# Nanobody variants at a helix and loop surface of a NUDIX hydrolase

This site on an actinomycete NUDIX hydrolase posed a mixed chemical problem: a helix bearing aliphatic side chains lay beside loops rich in carboxylates and hydroxyl groups. A binder had to cover nonpolar surface while accommodating polar groups that are costly to remove from water.

Target sequence: MAESAYPVSIKGVLIREDRVLLVHNERDEWELPGGRIEVGETPEQCVAREIAEETGLPVEVAEILDAWVYHIVVARKDVFIVTYGCTTTSTAVPVLSHEHSRVAEFAEHEIPGLRMPDGYKRSIATWFDRLRASVTAG

Starting nanobody: EVQLLESGGGEVQPGGSLRLSCAASGFTISGIMMHWYRQAPGKQREWVSTILFPSLTGYAESVKGRFTISRDNAKNTLYLQMSSLRAEDTAVYYCARYDLVELEFDVWGQGTLVTVKP

Backbone model:
């Protein structure tokens, strides 16, 4: 069977207390938490599982934000990215997995200056915008 | 059991201030979209204010600049600080939880009465 498909990663924009949760990778970049979807998972199940594995935080997965092909030039890989808006009621300190060097939370105004792919920055901005719209719509 | 319980209502003179509280039980208020609504006698329930995060708040035009919504996550309590109160602010005030996943209000409190004397 010929497989004509991209690998698929499901990423979450988790915002709590006006800050977005990011993880730091081996390329010295910030990225959204998440990872490869597994057979038998929905995208929502995947992103919730990956965030819990990577940070120890439980999340509610709300809505899809964007989907695109990420061309990782230095790795010579193309990955299909789907991003979801997420929330949590947890106030726990994230517990970093050994797969990432750091986890941190950033305010919205800090995002443009981060070393991070533009697609993730757009998804973060989208989730903030939708949440603002929800709050002003009453 | 998920519950919201409002308190802090009472009688106040025009221009006065009150702080309403909404104690949440059965869930953690942090990360939850929370609202204040009010219903004056003979009128439909109307939106007053919404909070999701400290910097992410919304207000009805009639209360902007006079009311402030906030929350204390340690006390699991939502607040509405009301100032410069007017007779038209007389109403029963309700807090409510909005479910961002199901896109619906799923919990309402019983309400607390605010009366602004003429």
């Amino acid at each position: 069977m010929a497989e004509s498909a991209y690998p698929v990663s499901i990423k979450g924009v988790l915002i709590r207390e006006d800050r977005v949760l990011l993880v730091h990778n081996e390329r010295d970049e910030w990225e959204l938490p998440g990872g490869r979807i597994e057979v038998g998972e929905t995208p929502e199940q995947c992103v919730a599982r990956e965030i819990a594995e990577e940070t120890g935080l439980p999340v509610e997965v709300a809505e899809i934000l964007d989907a695109w092909v990420y061309h990782i030039v230095v790795a010579r890989k193309d990955v299909f990215i789907v991003t979801y808006g997420c929330t949590t009621t947890s106030t726990a300190v994230p517990v970093l997995s050994h797969e990432h060097s750091r986890v941190a939370e950033f305010a919205e105004h800090e995002i443009p200056g981060l070393r991070m792919p533009d697609g993730y920055k757009r998804s973060i901005a989208t989730w903030f915008d939708r949440l603002r719209a929800s709050v002003t719509a009453g | 059991e998920v519950q919201l319980l409002e308190s802090g209502g009472g009688e106040v003179q025009p221009g006065g201030s009150l702080r309403l509280s909404c104690a949440a039980s059965g869930f953690t208020i942090s990360g939850i979209m929370m609202h204040w609504y009010r219903q004056a006698p003979g009128k439909q329930r109307e939106w007053v204010s919404t909070i999701l995060f400290p910097s992410l708040t919304g207000y009805a035009e009639s209360v902007k600049g006079r009311f402030t919504i906030s929350r204390d996550n340690a006390k699991n309590t939502l607040y509405l600080q009301m100032s410069s109160l007017r007779a038209e602010d007389t109403a029963v005030y309700y807090c409510a939880r909005y479910d961002l996943v199901e896109l619906e209000f799923d919990v309402w409190g019983q309400g607390t009465l605010v009366t602004v004397k003429p």

All structures and outcomes were computed, and none was tested by experiment. Residues were numbered sequentially along each chain, without an antibody numbering scheme. Each variant was made from and compared with the current lead, initially the starting nanobody.

## p.Thr50Ile

The CDR2 mutation p.Thr50Ile scored far below the starting design. Thr50 had rested against Val135 of the target helix, whereas the variant could not be placed reliably. Isoleucine may have been too bulky there, or the threonine hydroxyl may have mattered.

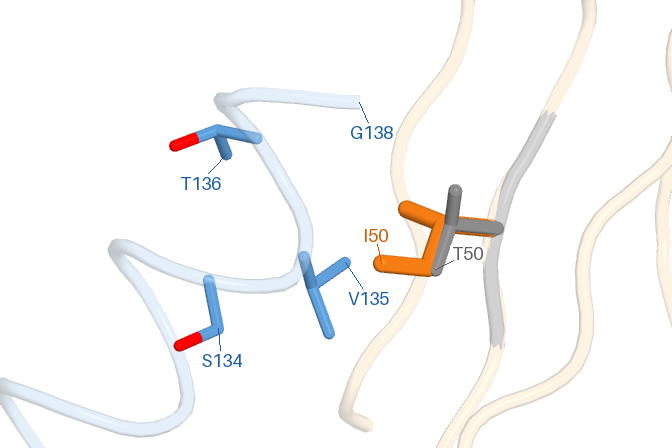
The p.Thr50Ile variant on the earlier pose, with the old side chain gray, the new one orange, and target Ser134, Val135, Thr136 and Gly138 blue. Throughout, dashed lines are the polar contacts of just the one model drawn; the text follows the consensus of the predictions, so the two can differ.

## p.Met33Thr and p.Val101Leu

Together, p.Met33Thr and p.Val101Leu were predicted to bind much worse. Met33 in CDR1 had covered target Ser134 and Val135, and Val101 in CDR3 had touched target Ala62. No dependable complex emerged. Threonine lacks methionine's reach, but either mutation could have been responsible.

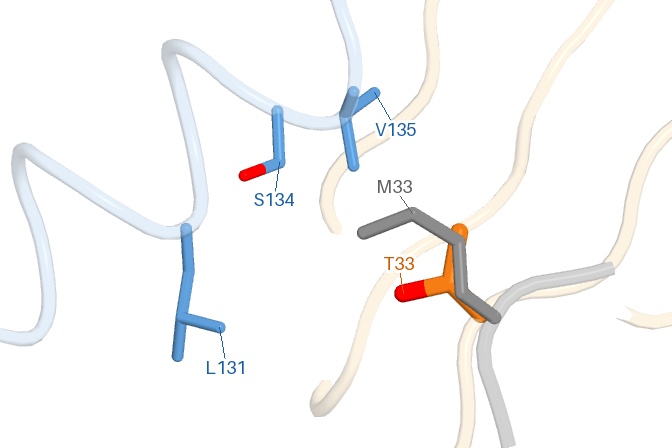
The p.Met33Thr mutation overlaid on the earlier pose beside target Leu131, Ser134 and Val135.

## p.Gly58Trp

With p.Gly58Trp, the nanobody scored far below the current lead. Gly58 in CDR2 had only grazed target Val135, and the variant's placement was uncertain. An indole ring probably did not fit where there had been no side chain.

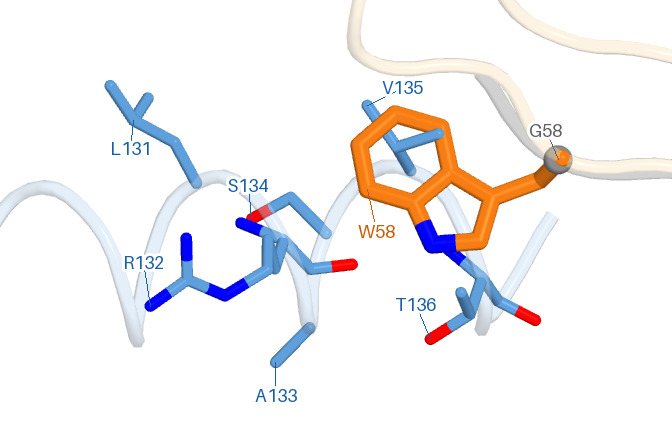
The p.Gly58Trp variant on the earlier pose, alongside target Leu131 to Thr136.

## p.Thr57Ile

The neighbouring mutation p.Thr57Ile was predicted to bind better and was carried forward. Both threonine and isoleucine merely brushed target Val135, so the contacts did not explain the gain.

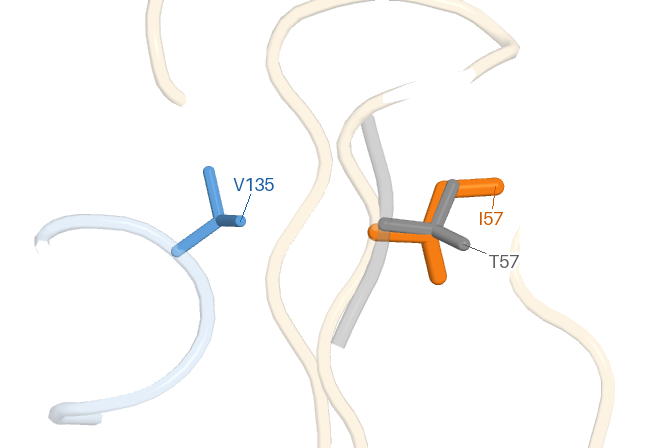
The p.Thr57Ile mutation near target Val135.

## p.Ser55Lys and p.Leu100Phe

Combining p.Ser55Lys with p.Leu100Phe made predicted binding far worse. Ser55 in CDR2 had hydrogen-bonded to target Asp18, while Leu100 in CDR3 had lain just within reach of target Ala62, Thr87 and Leu131. Without a trustworthy model of the complex, loss of the hydroxyl could not be distinguished from crowding by the ring.

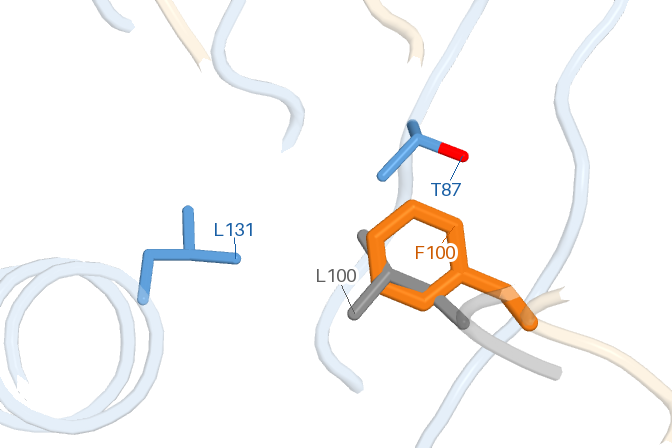
The p.Leu100Phe mutation superposed on the earlier pose near target Thr87 and Leu131.

## p.Ser30Tyr and p.Tyr98Phe

The variant carrying p.Ser30Tyr and p.Tyr98Phe scored far above the current lead and replaced it. In CDR1, Ser30 had hydrogen-bonded to target Glu17; Tyr30 instead lay across Glu17, Thr89, Ser90 and Thr91, bridging two target loops. Binder Thr28, Pro54 and Leu100 also gained contacts with target Thr89, Glu17 and Leu131, respectively. Position 98 in CDR3 made no persistent contact before or after. The broad ring of Tyr30 was thus the likelier cause, although this trial did not isolate it.

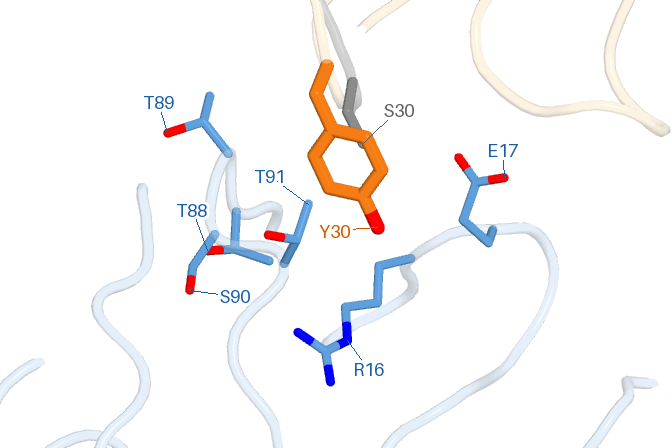
The p.Ser30Tyr mutation with target Arg16, Glu17 and Thr88 to Thr91.

## p.Leu56Asn

Predicted binding was much worse after p.Leu56Asn. Leu56 in CDR2 had nestled against Leu131, Arg132 and Val135 of the target helix, and the variant found no convincing binding mode. A polar amide was presumably a poor partner for these aliphatic surfaces.

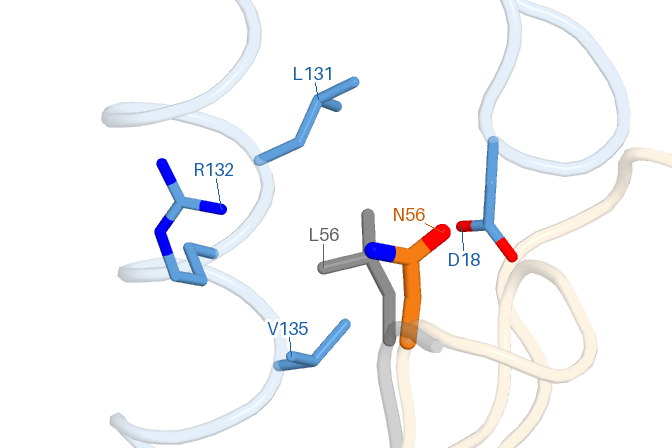
The p.Leu56Asn variant on the earlier pose among target Asp18, Leu131, Arg132 and Val135.

## p.Thr28Asn and p.Leu52Val

The pair p.Thr28Asn and p.Leu52Val scored far below the current lead. Thr28 in CDR1 had touched target Thr89, and Leu52 in CDR2 had met target Leu131. The shorter valine may have fallen short of the helix, but the modelled complex was unreliable and the effects could not be separated.

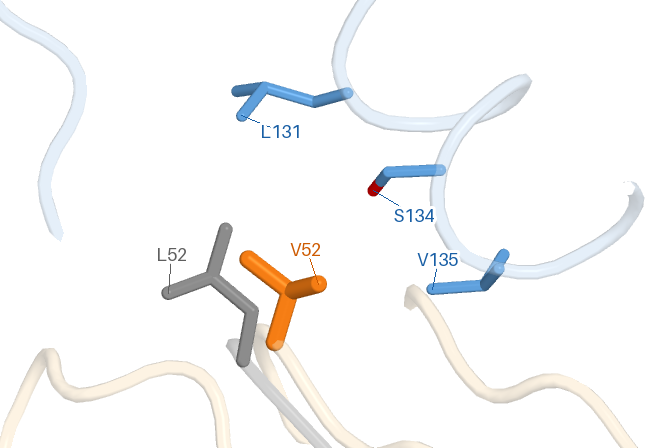
The p.Leu52Val mutation beside target Leu131, Ser134 and Val135.

## p.Tyr30His

The p.Tyr30His variant was predicted to bind far worse. His30 hydrogen-bonded to target Glu17 and still lay against Glu17 and Thr91, but no longer against Thr89 or Ser90. Binder Thr28 and Pro54 also lost their contacts. The new bond apparently did not compensate for a smaller, more polar ring.

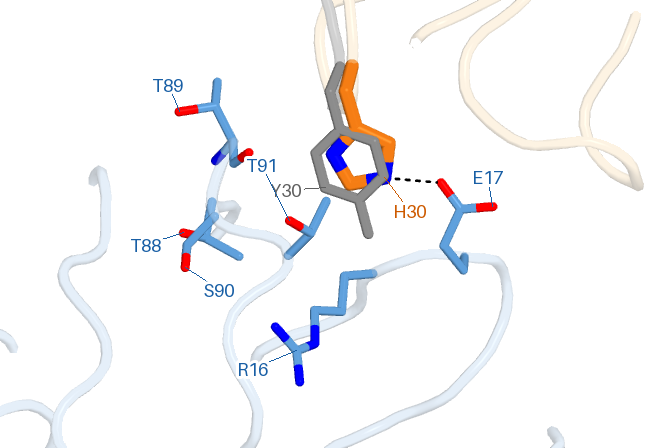
The p.Tyr30His mutation with target Glu17 and Thr88 to Thr91.

## p.Tyr30Asn and p.Gly58Asp

Introduced together, p.Tyr30Asn and p.Gly58Asp scored far below the current lead. The variant, which could not be positioned with confidence, lacked the ring that had bridged the target loops and carried a carboxylate where glycine had approached target Val135. Either change could have been costly.

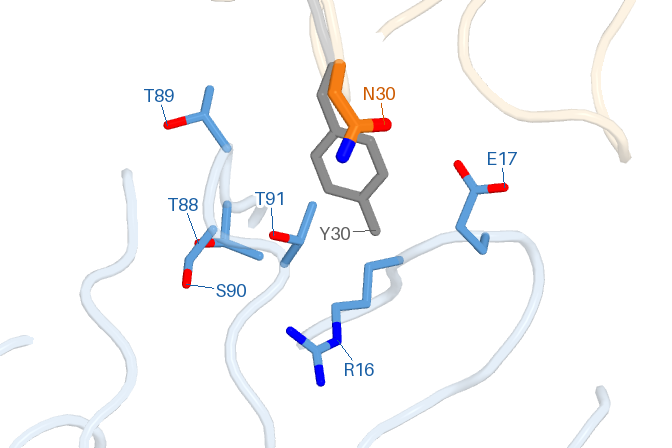
The p.Tyr30Asn mutation overlaid on the earlier pose near target Glu17 and Thr88 to Thr91.

## p.Tyr30Gly

Removing the side chain through p.Tyr30Gly gave worse predicted binding. Gly30 kept only a glancing contact with target Thr89, and binder Thr28 and Pro54 disengaged from target Thr89 and Glu17. The penalty was milder than with histidine, perhaps because leaving this surface open cost less than partly burying a polar group.

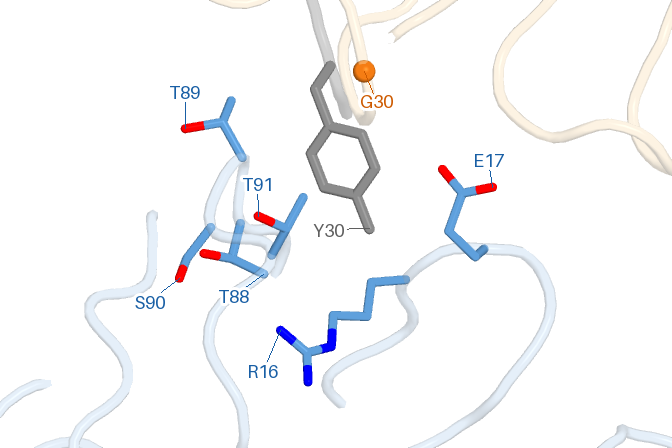
The p.Tyr30Gly mutation beside target Glu17 and Thr88 to Thr91.

## p.Gly58Ser

On its own, p.Gly58Ser scored far below the current lead. Unlike glycine, Ser58 hydrogen-bonded to the backbone of target Val135 and pressed against Val135 and Thr136. However, binder Thr28, Trp47 and Pro54 lost their respective contacts with target Thr89, Thr136 and Glu17. Even a small side chain here seemed to shift the wider interface.

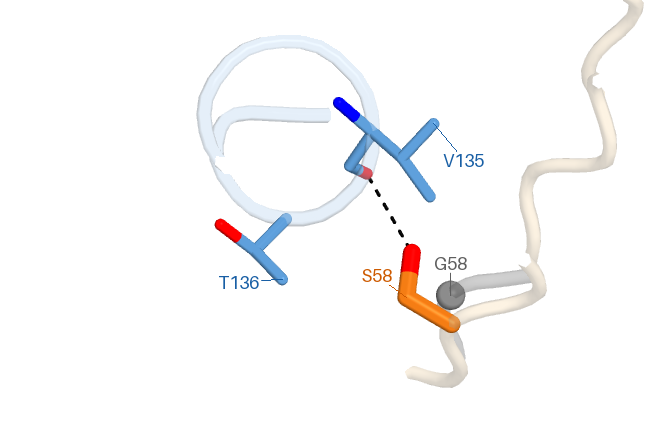
The p.Gly58Ser mutation next to target Val135 and Thr136.

## p.Ser55Lys and p.Asp99Ser

The combination of p.Ser55Lys and p.Asp99Ser was predicted to bind better and became the current lead. Lys55 retained the backbone hydrogen bond to target Asp18 and replaced serine's other hydrogen bond with packing against that residue. Position 99 in CDR3 had no lasting target contact in either form. Both mutations made the binder more positive, which may have suited the acidic loop, but neither could be credited alone. The result also suggested that p.Leu100Phe had been the liability in the earlier trial with Lys55.

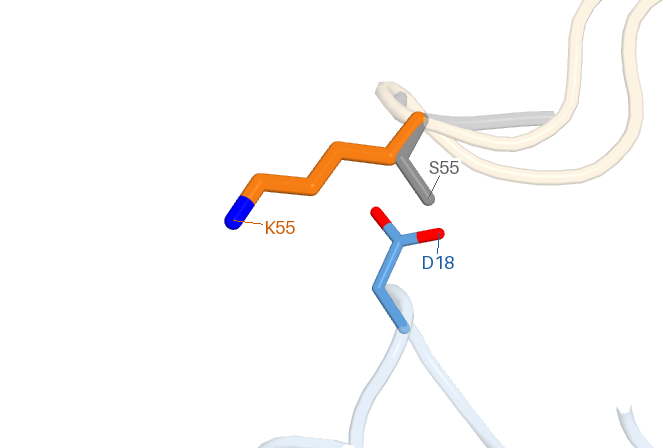
The p.Ser55Lys mutation beside target Asp18.

## p.Pro54Tyr and p.Gly58Val

With p.Pro54Tyr and p.Gly58Val, the design scored far below the current lead. Pro54 had leaned on target Glu17 and Gly58 had skirted target Val135, but the variant had no well-defined placement. Replacing proline and glycine may have reshaped CDR2, and the earlier results at position 58 suggested that valine alone could have sufficed.

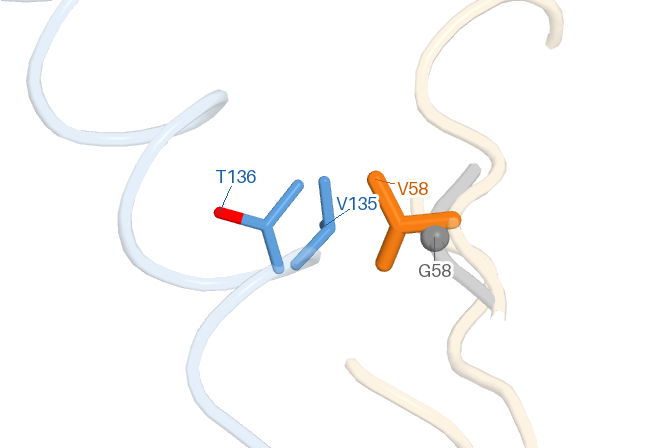
The p.Gly58Val mutation on the earlier pose near target Val135 and Thr136.

## p.Tyr30Glu and p.Met33Gln

Much worse binding was predicted for p.Tyr30Glu with p.Met33Gln. Glu30 retained packing only against target Thr91 and brought its negative charge close to target Glu17. Gln33 hydrogen-bonded to target Ser134, against which methionine had rested. Binder Pro54 and Lys55 also lost their packing against target Glu17 and Asp18. Charge repulsion was a plausible cause, though the polar glutamine may have contributed.

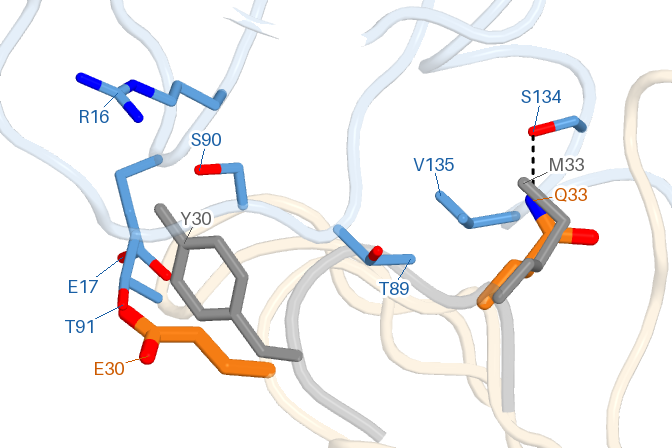
The p.Tyr30Glu and p.Met33Gln mutations with target Glu17, Thr89 to Thr91, Ser134 and Val135.

## p.Met33Lys

The single mutation p.Met33Lys scored far below the current lead. Like methionine, lysine lay against target Ser134, and binder Tyr30 gained a hydrogen bond to target Glu17. Yet binder Phe53 lost contact with target Ile15 and Asp18, as did Pro54 with target Glu17. Accommodating a charge beside the helix may have displaced CDR2.

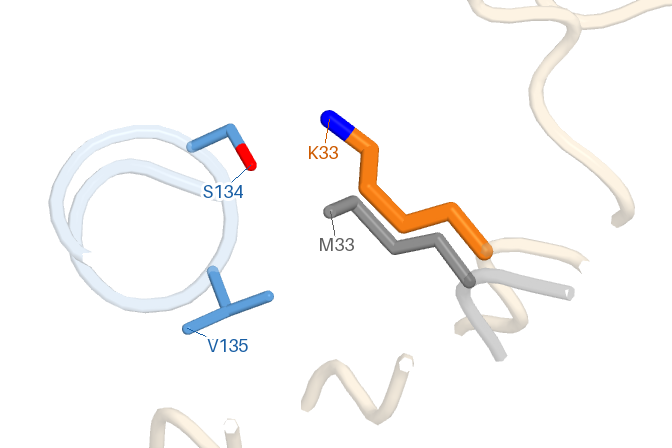
The p.Met33Lys mutation near target Ser134 and Val135.

## p.Tyr30Leu

The p.Tyr30Leu variant scored about level with the current lead, which was retained. Leu30 covered target Glu17 and Thr91 but not Thr89 or Ser90. In the binder framework, Trp47 gained contact with target Ala137, and Arg71 formed a salt bridge with target Glu17. Histidine had reached the same residues as leucine and fared much worse, suggesting that nonpolar bulk mattered more than aromaticity.

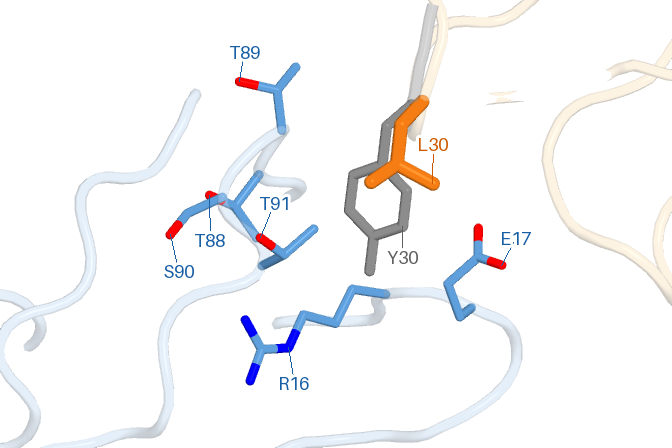
The p.Tyr30Leu mutation with target Glu17 and Thr88 to Thr91.

## p.Leu52Asn

The nanobody bearing p.Leu52Asn was predicted to bind far worse. Leu52 had made a hydrophobic contact with target Leu131, and no credible complex was obtained with asparagine. Together with the earlier valine variant, this suggested a need for both length and nonpolar character.

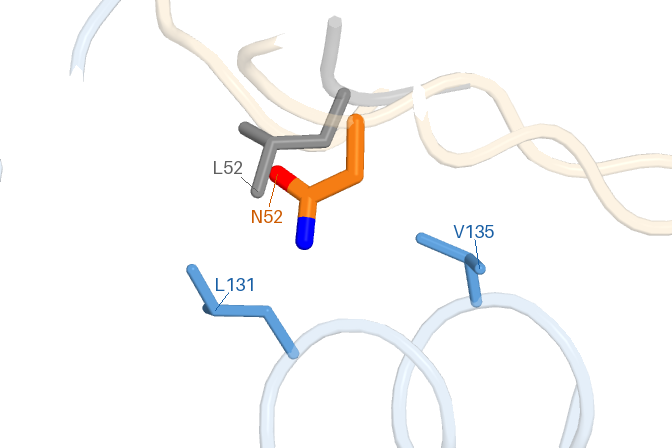
The p.Leu52Asn variant superposed on the earlier pose beside target Leu131 and Val135.

## The design combining p.Ser30Tyr, p.Ser55Lys, p.Thr57Ile, p.Tyr98Phe and p.Asp99Ser

The highest-ranked design carried these five mutations. It scored far above the starting nanobody, and its interface was predicted with confidence.

Final sequence: EVQLLESGGGEVQPGGSLRLSCAASGFTIYGIMMHWYRQAPGKQREWVSTILFPKLIGYAESVKGRFTISRDNAKNTLYLQMSSLRAEDTAVYYCARFSLVELEFDVWGQGTLVTVKP

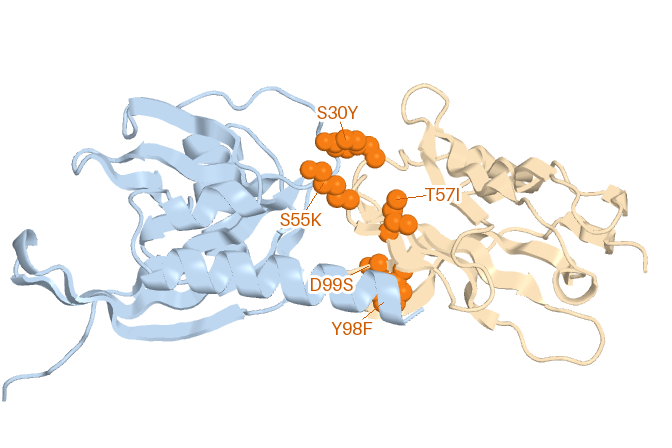
The whole final complex, with the target pale blue, the binder pale orange and the side chains that differ from the start as orange spheres.

## What the predictions favoured

At the target loops, the predictions favoured a large, mostly nonpolar side chain at binder position 30, either tyrosine or leucine, over target Glu17 and Thr91. In the final model, binder Ile32 met target Thr89, Phe53 spanned target Ile15 to Asp18, and Pro54 touched target Glu17, although none of these was varied alone. Binder position 55 kept its backbone hydrogen bond to target Asp18 as either serine or lysine.

Along the target helix, from Leu131 to Val135, the preferred binder residues were leucine at 52 and 56, methionine at 33, the small threonine at 50 and glycine at 58. Binder Leu100 added contact with target Leu131, while framework Tyr37 and Trp47 engaged target Gly138. Isoleucine was favoured over threonine at binder position 57, for no evident structural reason.

The changes to avoid were polar or charged replacements for the nonpolar residues facing the helix, extra bulk at binder position 50, a side chain at 58, and small, strongly polar or acidic residues at 30. A new hydrogen bond was repeatedly a poor exchange for packing lost across the interface.